How does a binder get a firm hold on helices dotted with alanine and glycine? Such small residues offer few polar handles, and here they share a surface with greasy side chains and charges of both signs. The target is a bacterial antitoxin VbhA domain-containing protein, and the binder is a nanobody. All structures and binding changes below are computed, and none has been checked by experiment.

Target sequence: MPKTANGRVLERLLEPVSSSLNEEAARKLIGLRADRKAQARVEELARKCNEGELTPEERAEYETYVLAGDFIAILQAKARLLLSRRGQRA

Starting nanobody: QGQLVESGGGLVQPGGSLRLSCADAGDIGFPGNLAWYRQAPGKERELVARINWFGAKEYADFVKGRFTISRDNAKSTLYLQMNSLKPEDTAMYYCARYEYGASGSDLAYWGQGTRVTVSA

Numbering runs sequentially along each chain, not by an antibody scheme. Mutations are always in the binder, whose starting sequence is the first working design.

## Candidate 1: Trp53, Tyr100, Gly101

The first mutations are Trp53→Glu, Tyr100→Phe and Gly101→Ala. Trp53, in the CDR2 loop, lies against target Leu32, Arg33, Ala34, Gly69 and Ile72 and hydrogen-bonds to Gln76. In CDR3, Tyr100 meets target Ile74, while Gly101 grazes Thr4 and Arg8.

As a result of these mutations, predicted affinity decreases, and no reliable pose emerges. Glutamate is probably a poor substitute for a ring on this largely nonpolar patch.

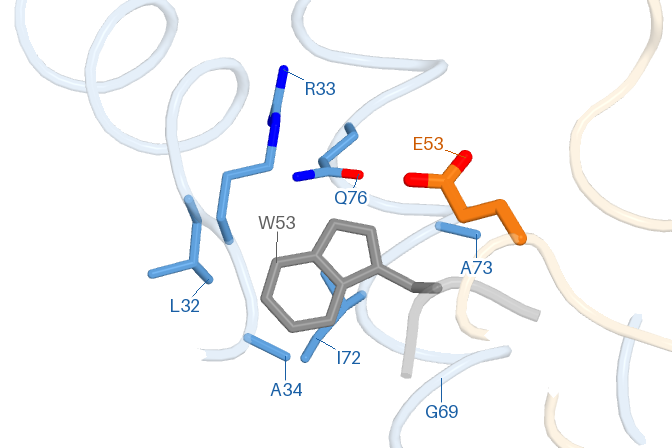
Trp53→Glu near target Leu32, Arg33 and Ile72, with the old side chain gray, the new one orange and target residues blue. The close-ups each come from a single predicted structure, whose polar contacts are dashed; some don't hold up in repeat predictions, and the text doesn't count them.

## Candidate 2: Trp53, Phe54, Glu58

Trp53→Leu revisits that patch, alongside Phe54→Glu and Glu58→Tyr. Phe54 nestles among target Ala34, Ala38, Tyr65, Ala68, Gly69 and Ile72, and Glu58 forms a salt bridge with target Lys3.

Modelled affinity stands far below that of the working design. The binder cannot be placed with confidence, but burying a charge in Phe54's hydrophobic pocket is a likely cost.

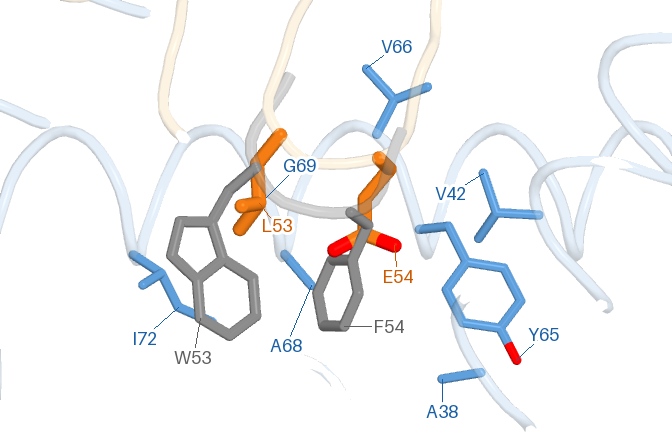
Phe54→Glu and Trp53→Leu near target Ala38, Tyr65 and Ile72.

## Candidate 3: Phe30, Asn52, Phe54

The binder is altered by Phe30→Glu, Asn52→Met and Phe54→Lys. Phe30, in CDR1, skims target Arg33 and Arg80. Asn52, near the pocket-filling Phe54, hydrogen-bonds to the target backbone at Tyr65 and Val66.

The predicted grip loosens greatly, leaving no trustworthy pose. Methionine cannot reproduce those hydrogen bonds, and the pocket seems to welcome a positive charge no more than a negative one.

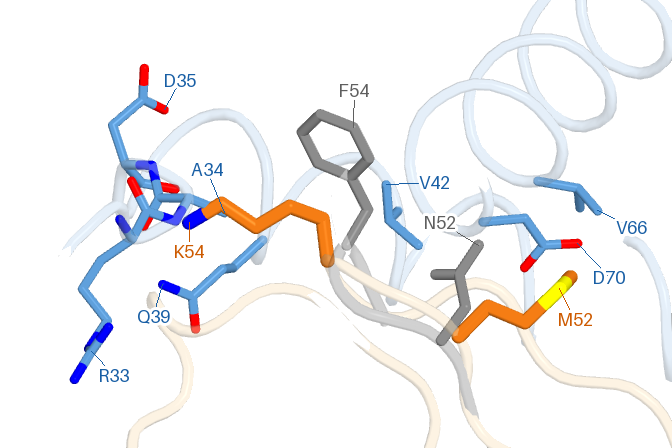
Phe54→Lys and Asn52→Met, laid onto the earlier pose, near target Ala34, Val42 and Val66.

## Candidate 4: Phe30, Arg50, Phe54

Phe30→Asp and Arg50→Tyr change two light contacts, with Arg50 just reaching target Lys3 and Asp70. Phe54→Trp enlarges the ring in the pocket.

Together they render the binder far less potent in the prediction, with no settled pose. Tryptophan may be too bulky, though the other mutations could share the blame.

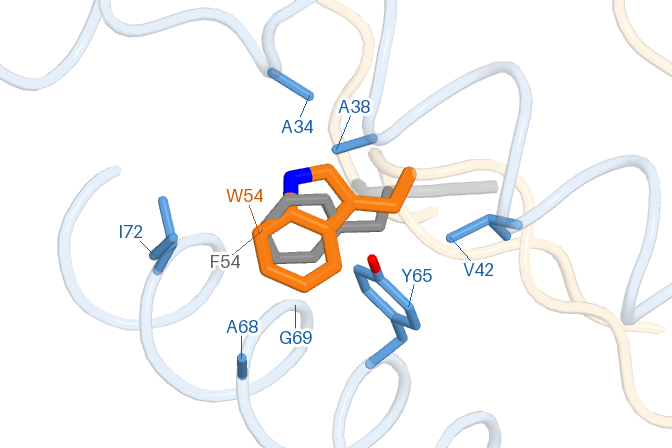
Phe54→Trp among target Ala34, Ala38, Tyr65 and Ile72.

## Candidate 5: Pro31, Trp53, Asp106

Next come Pro31→Thr, Trp53→Phe and Asp106→Glu. Pro31 rests on target Arg33, Trp53 covers the patch around target Leu32, and Asp106 has no lasting contact.

Predicted binding improves, and all three mutations enter the working design. Phe53 covers the same patch without tryptophan's hydrogen bond, while the backbone of binder Gly32 now bonds to target Gln76. Thr31 stays on target Arg33 and adds a hydrogen bond to Arg80. The gain plausibly comes from adding polar contacts while keeping aromatic packing.

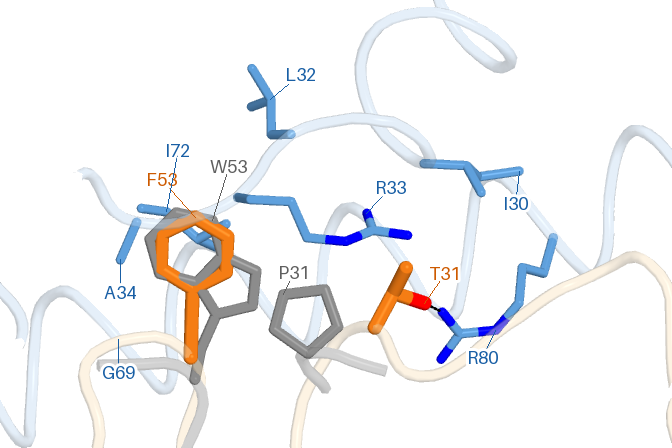
Trp53→Phe and Pro31→Thr near target Leu32, Arg33, Ile72 and Arg80.

## Candidate 6: Thr31, Asn52, Phe54

Thr31→Trp, Asn52→Ile and Phe54→Leu replace, respectively, the partner of target Arg33 and Arg80, the link to the target backbone, and the pocket ring.

Computed affinity falls sharply as a result, and the pose is uncertain. Losing two hydrogen-bonding side chains while shrinking the pocket residue may remove too much support.

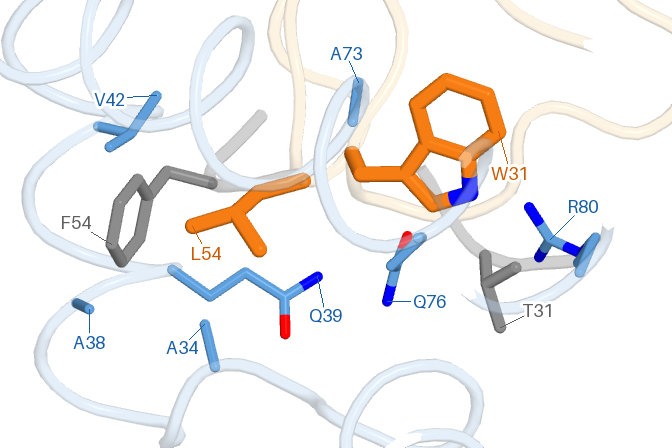
Phe54→Leu and Thr31→Trp near target Ala34, Ala38 and Arg80.

## Candidate 7: Phe53, Gly55, Gly101

This candidate carries Phe53→Glu, Gly55→Tyr and Gly101→Lys. Phe53 covers the patch around target Leu32, while the glycines brush target Val42 and Glu11, respectively.

Expected affinity lands far below the working design's, without a dependable pose. As in candidate 1, trading the ring at position 53 for a carboxylate is a reasonable suspect.

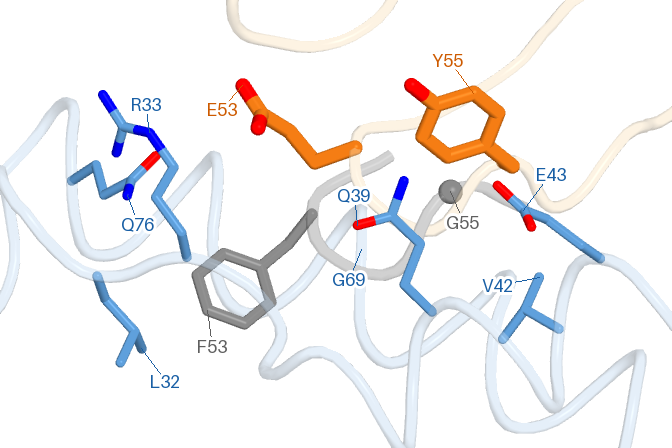
Phe53→Glu and Gly55→Tyr near target Leu32, Arg33 and Val42.

## Candidate 8: Thr31, Phe54, Glu99

The binder receives Thr31→Arg, Phe54→Leu and Glu99→Arg. Phe54 fills the pocket, and target Arg80 has a hydrogen bond with Thr31 and a salt bridge with Glu99.

The modelled grip loosens and the pose shifts. Arg31 sits near target Arg33 and Arg80, Arg99 loses the bridge, and Leu54 no longer reaches target Ala38 or Ile72. Charge repulsion and an underfilled pocket probably both contribute.

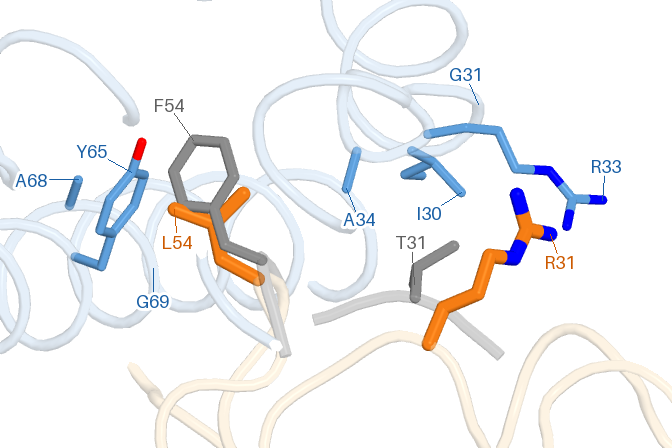
Phe54→Leu and Thr31→Arg near target Arg33, Ala34 and Tyr65.

## Candidate 9: Asn33, Gly55, Arg97

Here the mutations are Asn33→His, Gly55→Leu and Arg97→Asn. Asn33 hydrogen-bonds to target Asp70 and touches Ala73, Gly55 grazes target Val42, and Arg97 lies against the like-charged target Arg80.

The trio makes for a weaker predicted binder. His33 loses the hydrogen bond, Leu55 reaches target Gln39, and Asn97 loses contact. A salt bridge from binder Lys57 to target Glu43 also disappears. These losses may outweigh any relief from separating the arginines.

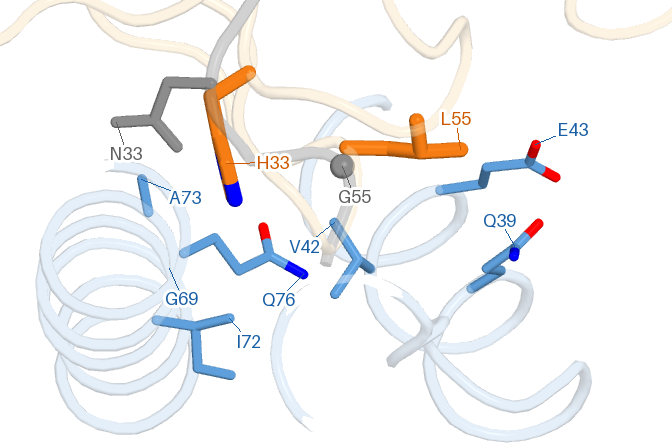
Asn33→His and Gly55→Leu near target Gln39, Val42 and Ala73.

## Candidate 10: Asn33, Tyr98, Ala102

Asn33→Ser shortens the partner of target Asp70, joined by Tyr98→Phe and Ala102→Gly. Tyr98 has no persistent contact, and Ala102 only skims target Glu11.

Computed binding improves, so this becomes the working design. Ser33 and Gly102 touch the target only lightly, and Phe98 stays off it, but binder Tyr100 gains packing against target Ala73. Smaller side chains may let the loops settle, although the mutated residues' own contacts do not explain the gain.

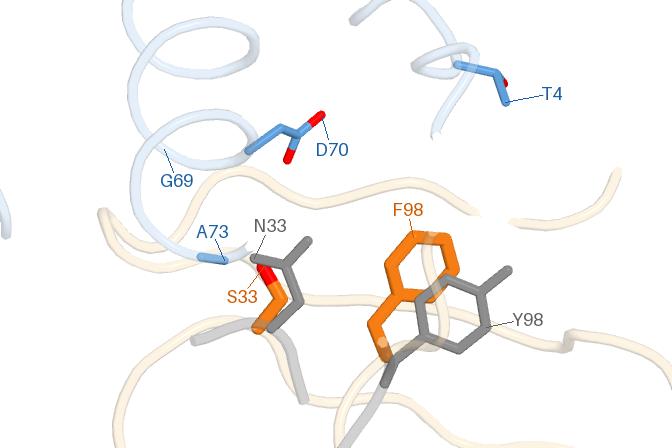
Asn33→Ser and Tyr98→Phe with target Gly69, Asp70 and Ala73.

## Candidate 11: Arg50, Lys57, Gly102

The next set is Arg50→Leu, Lys57→Trp and Gly102→Tyr. Arg50 now forms a salt bridge with target Asp70. Lys57 pairs with target Glu43, touches Ala46 and bonds through its backbone to Tyr62. Gly102 brushes target Arg8.

Predicted affinity drops steeply as a result. In a different pose, Trp57 meets target Asn50, Tyr102 meets target Lys3, and Leu50 has no stable partner. The new packing apparently cannot replace two salt bridges.

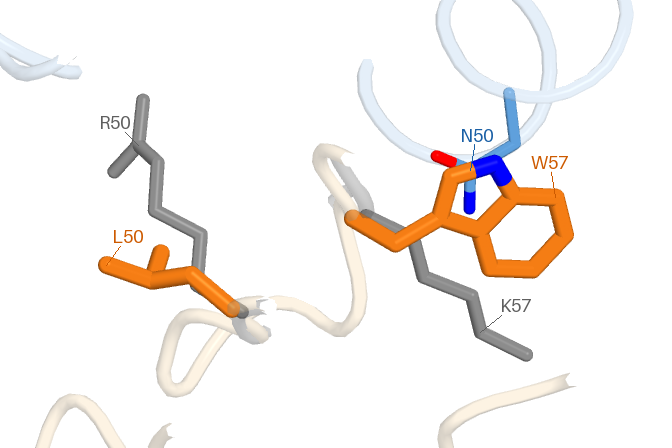
Lys57→Trp and Arg50→Leu with target Asn50, the old binder laid onto the new pose.

## Candidate 12: Lys57, Arg97, Gly101

Lys57→Tyr and Arg97→Gln remove the charges beside target Glu43 and Arg80. Gly101→His changes a residue whose backbone now hydrogen-bonds to target Glu11.

Modelled affinity ends up far beneath the working design's. Tyr57 contacts target Ala46, Arg47 and Asn50, Gln97 disengages, and His101 loses the backbone bond. The salt bridges to target Glu43 and Asp70 both vanish, again suggesting that these acids need partners.

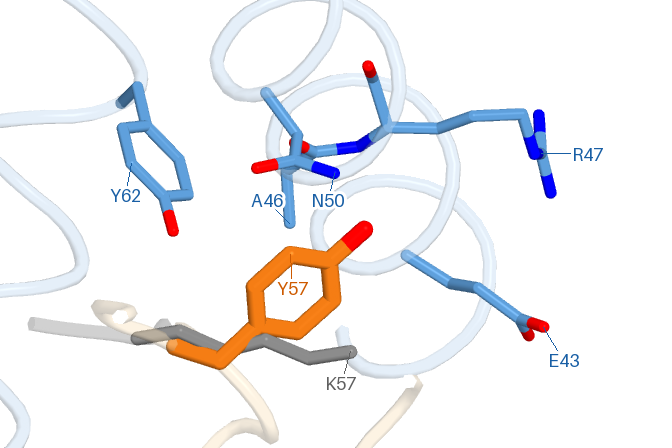
Lys57→Tyr near target Glu43, Ala46, Arg47 and Asn50.

## Candidate 13: Glu58, Tyr100, Ser105

The binder is changed by Glu58→Arg, Tyr100→Asn and Ser105→Gly. Tyr100 now lies against target Gly7, Asp70, Ala73 and Ile74, with hydrogen bonds to Asp70 and the Arg8 backbone. Glu58 only grazes target Lys3, and Ser105 has no regular contact.

Its predicted hold is much weakened. In a shifted pose, Asn100 retains only target Ile74, while Arg58 and Gly105 make glancing contacts. Losing tyrosine's broad footprint is the likeliest cause.

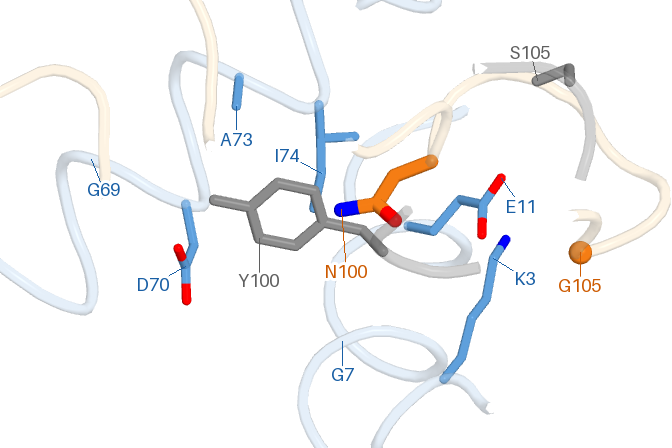
Tyr100→Asn and Ser105→Gly with target Gly7, Asp70 and Ile74.

## Candidate 14: Gly55, Ala56, Tyr100

Gly55→Met and Ala56→Trp add bulk where glycine skims target Val42 and alanine fits against target Tyr62 and Val66. Tyr100→His shrinks the ring beside target Asp70.

These mutations leave a far poorer predicted binder with no convincing pose. Crowding in CDR2 and reduced packing in CDR3 are both plausible.

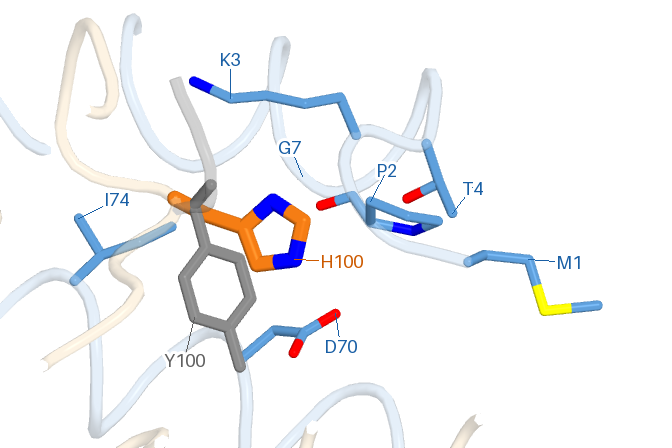
Tyr100→His near target Gly7, Asp70 and Ile74.

## Candidate 15: Phe30, Leu34, Glu58

Now consider Phe30→Ile, Leu34→Met and Glu58→Leu. Neither CDR1 residue consistently touches the target, and Glu58 barely reaches target Lys3.

Binding is predicted to improve, and all three mutations are kept. Leu58 rests against target Pro2, a sensible nonpolar match, while Ile30 and Met34 stay off the interface. The pose also shifts, shedding hydrogen bonds to the target backbone at Leu32 and Val66, so the contacts explain the gain only partly.

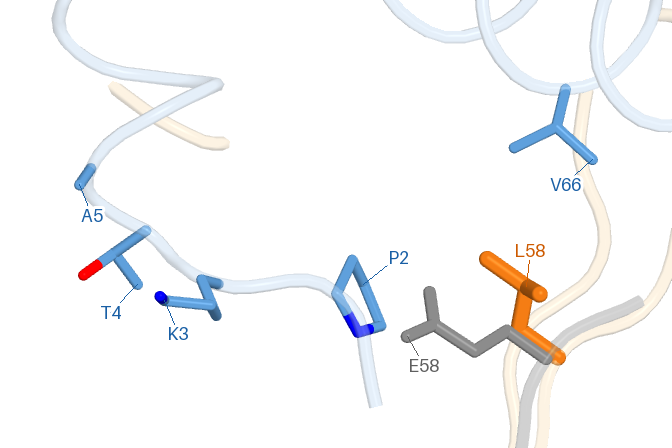
Glu58→Leu near target Pro2, Lys3 and Val66.

## Candidate 16: Asn52, Phe53, Ser103

Asn52→Phe, Phe53→Trp and Ser103→Met all add size. Asn52 bonds to the backbone of target Tyr65 and touches Gly69, Phe53 covers the target's Leu32 patch, and Ser103 brushes target Leu81.

Computed affinity plunges as a result, and no clear pose remains. Tryptophan was accommodated at position 53 in the starting design, so suspicion falls more on forcing a ring into asparagine's place against the helix.

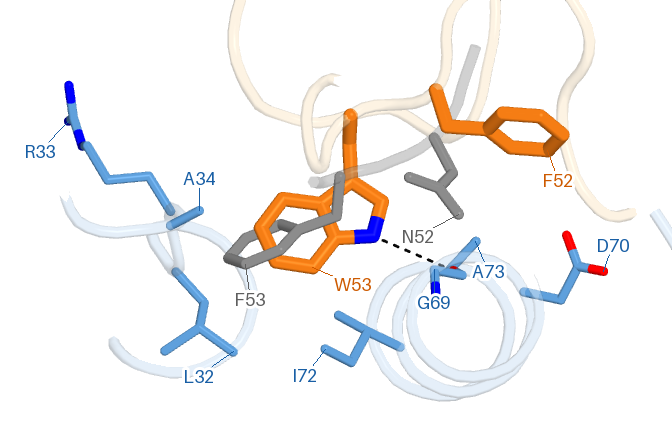
Phe53→Trp and Asn52→Phe near target Leu32, Gly69 and Ile72.

## Candidate 17: Gly32, Phe54, Glu106

Gly32→Lys and Glu106→Gln alter faint contacts with target Gln76 and Arg80, while Phe54→Leu again replaces the pocket ring.

Predicted affinity stands far below that of the working design, with the pose unresolved. Leucine still allowed a pose in candidate 8, so its companions here may add to the damage.

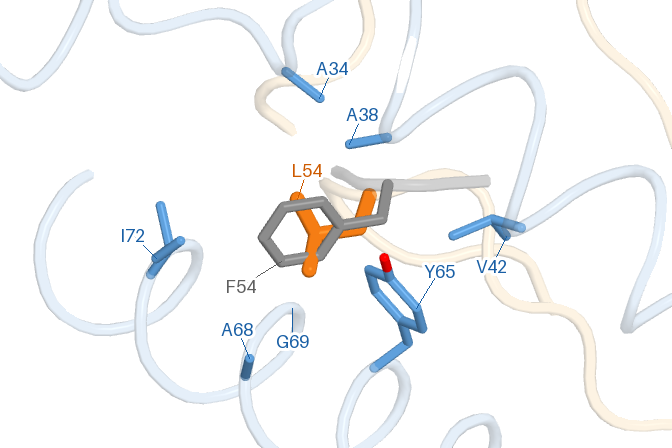
Phe54→Leu among target Ala34, Ala38, Tyr65 and Ile72.

## Candidate 18: Thr31, Arg50, Tyr59

The binder takes on Thr31→Gln, Arg50→Asn and Tyr59→Arg. Thr31 now hydrogen-bonds to target Arg33, Arg50 pairs with target Asp70, and Tyr59 skims target Met1 and Asn50.

Its modelled grip slackens greatly, and the pose shifts. Gln31 keeps its packing but loses the hydrogen bond, binder Asn50 loses the salt bridge, and Arg59 remains peripheral. The two missing polar links probably account for much of the decline.

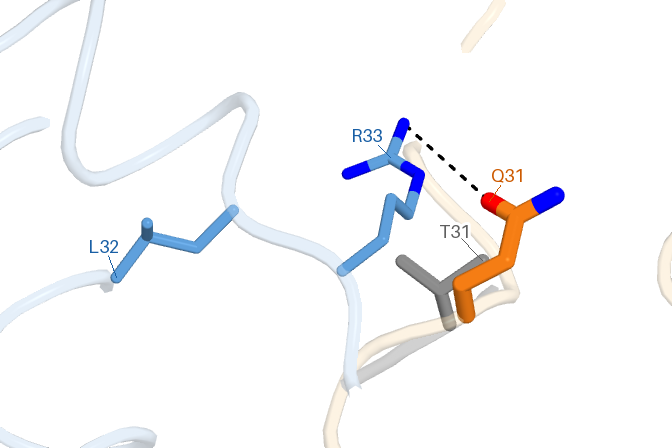
Thr31→Gln beside target Leu32 and Arg33.

## Candidate 19: Gly32, Phe54, Tyr100

Gly32→Tyr adds a ring where glycine grazes target Gln76. Phe54→Val and Tyr100→Val remove the rings in the pocket and against target Gly7, Asp70 and Ile74.

The combination renders the binder much less potent in the prediction, with no credible pose. Valine is hydrophobic but probably too short to stand in for either ring.

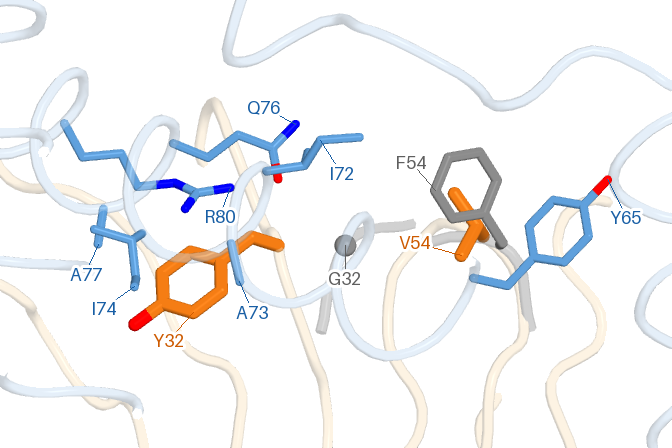
Phe54→Val and Gly32→Tyr, laid onto the earlier pose, near target Tyr65, Ile72 and Gln76.

## What this target wants

The best design is candidate 15, which also carries the mutations from candidates 5 and 10. It is predicted to bind far better than the start, with moderate confidence in the modelled interface.

Final nanobody: QGQLVESGGGLVQPGGSLRLSCADAGDIGITGSMAWYRQAPGKERELVARINFFGAKLYADFVKGRFTISRDNAKSTLYLQMNSLKPEDTAMYYCARFEYGGSGSELAYWGQGTRVTVSA

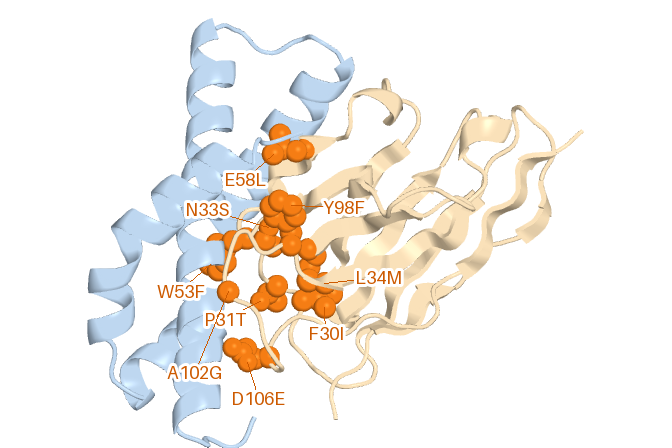
The final complex, with the target pale blue, the binder pale orange and side chains that differ from the start as orange spheres.

Because the mutations come in threes, preferences at single positions are inferences. The predictions favor three aromatic binder residues: Phe54 in the alanine-lined pocket, Phe53 on the neighboring patch, and Tyr100 against target Asp70 and Ile74. Around them, they favor compact hydrogen-bonding side chains at binder positions 31 and 52, small residues at 32, 33, 55 and 56, and perhaps leucine at 58. Positive charge suits binder position 50, opposite target Asp70, and possibly 57, although its bridge to target Glu43 is absent from the final model.

The predictions disfavor replacing the three rings with charged or short side chains, enlarging Phe54, crowding position 52, and bringing more positive charge toward target Arg33 and Arg80. They favor keeping the aromatic core and making modest changes around its edge.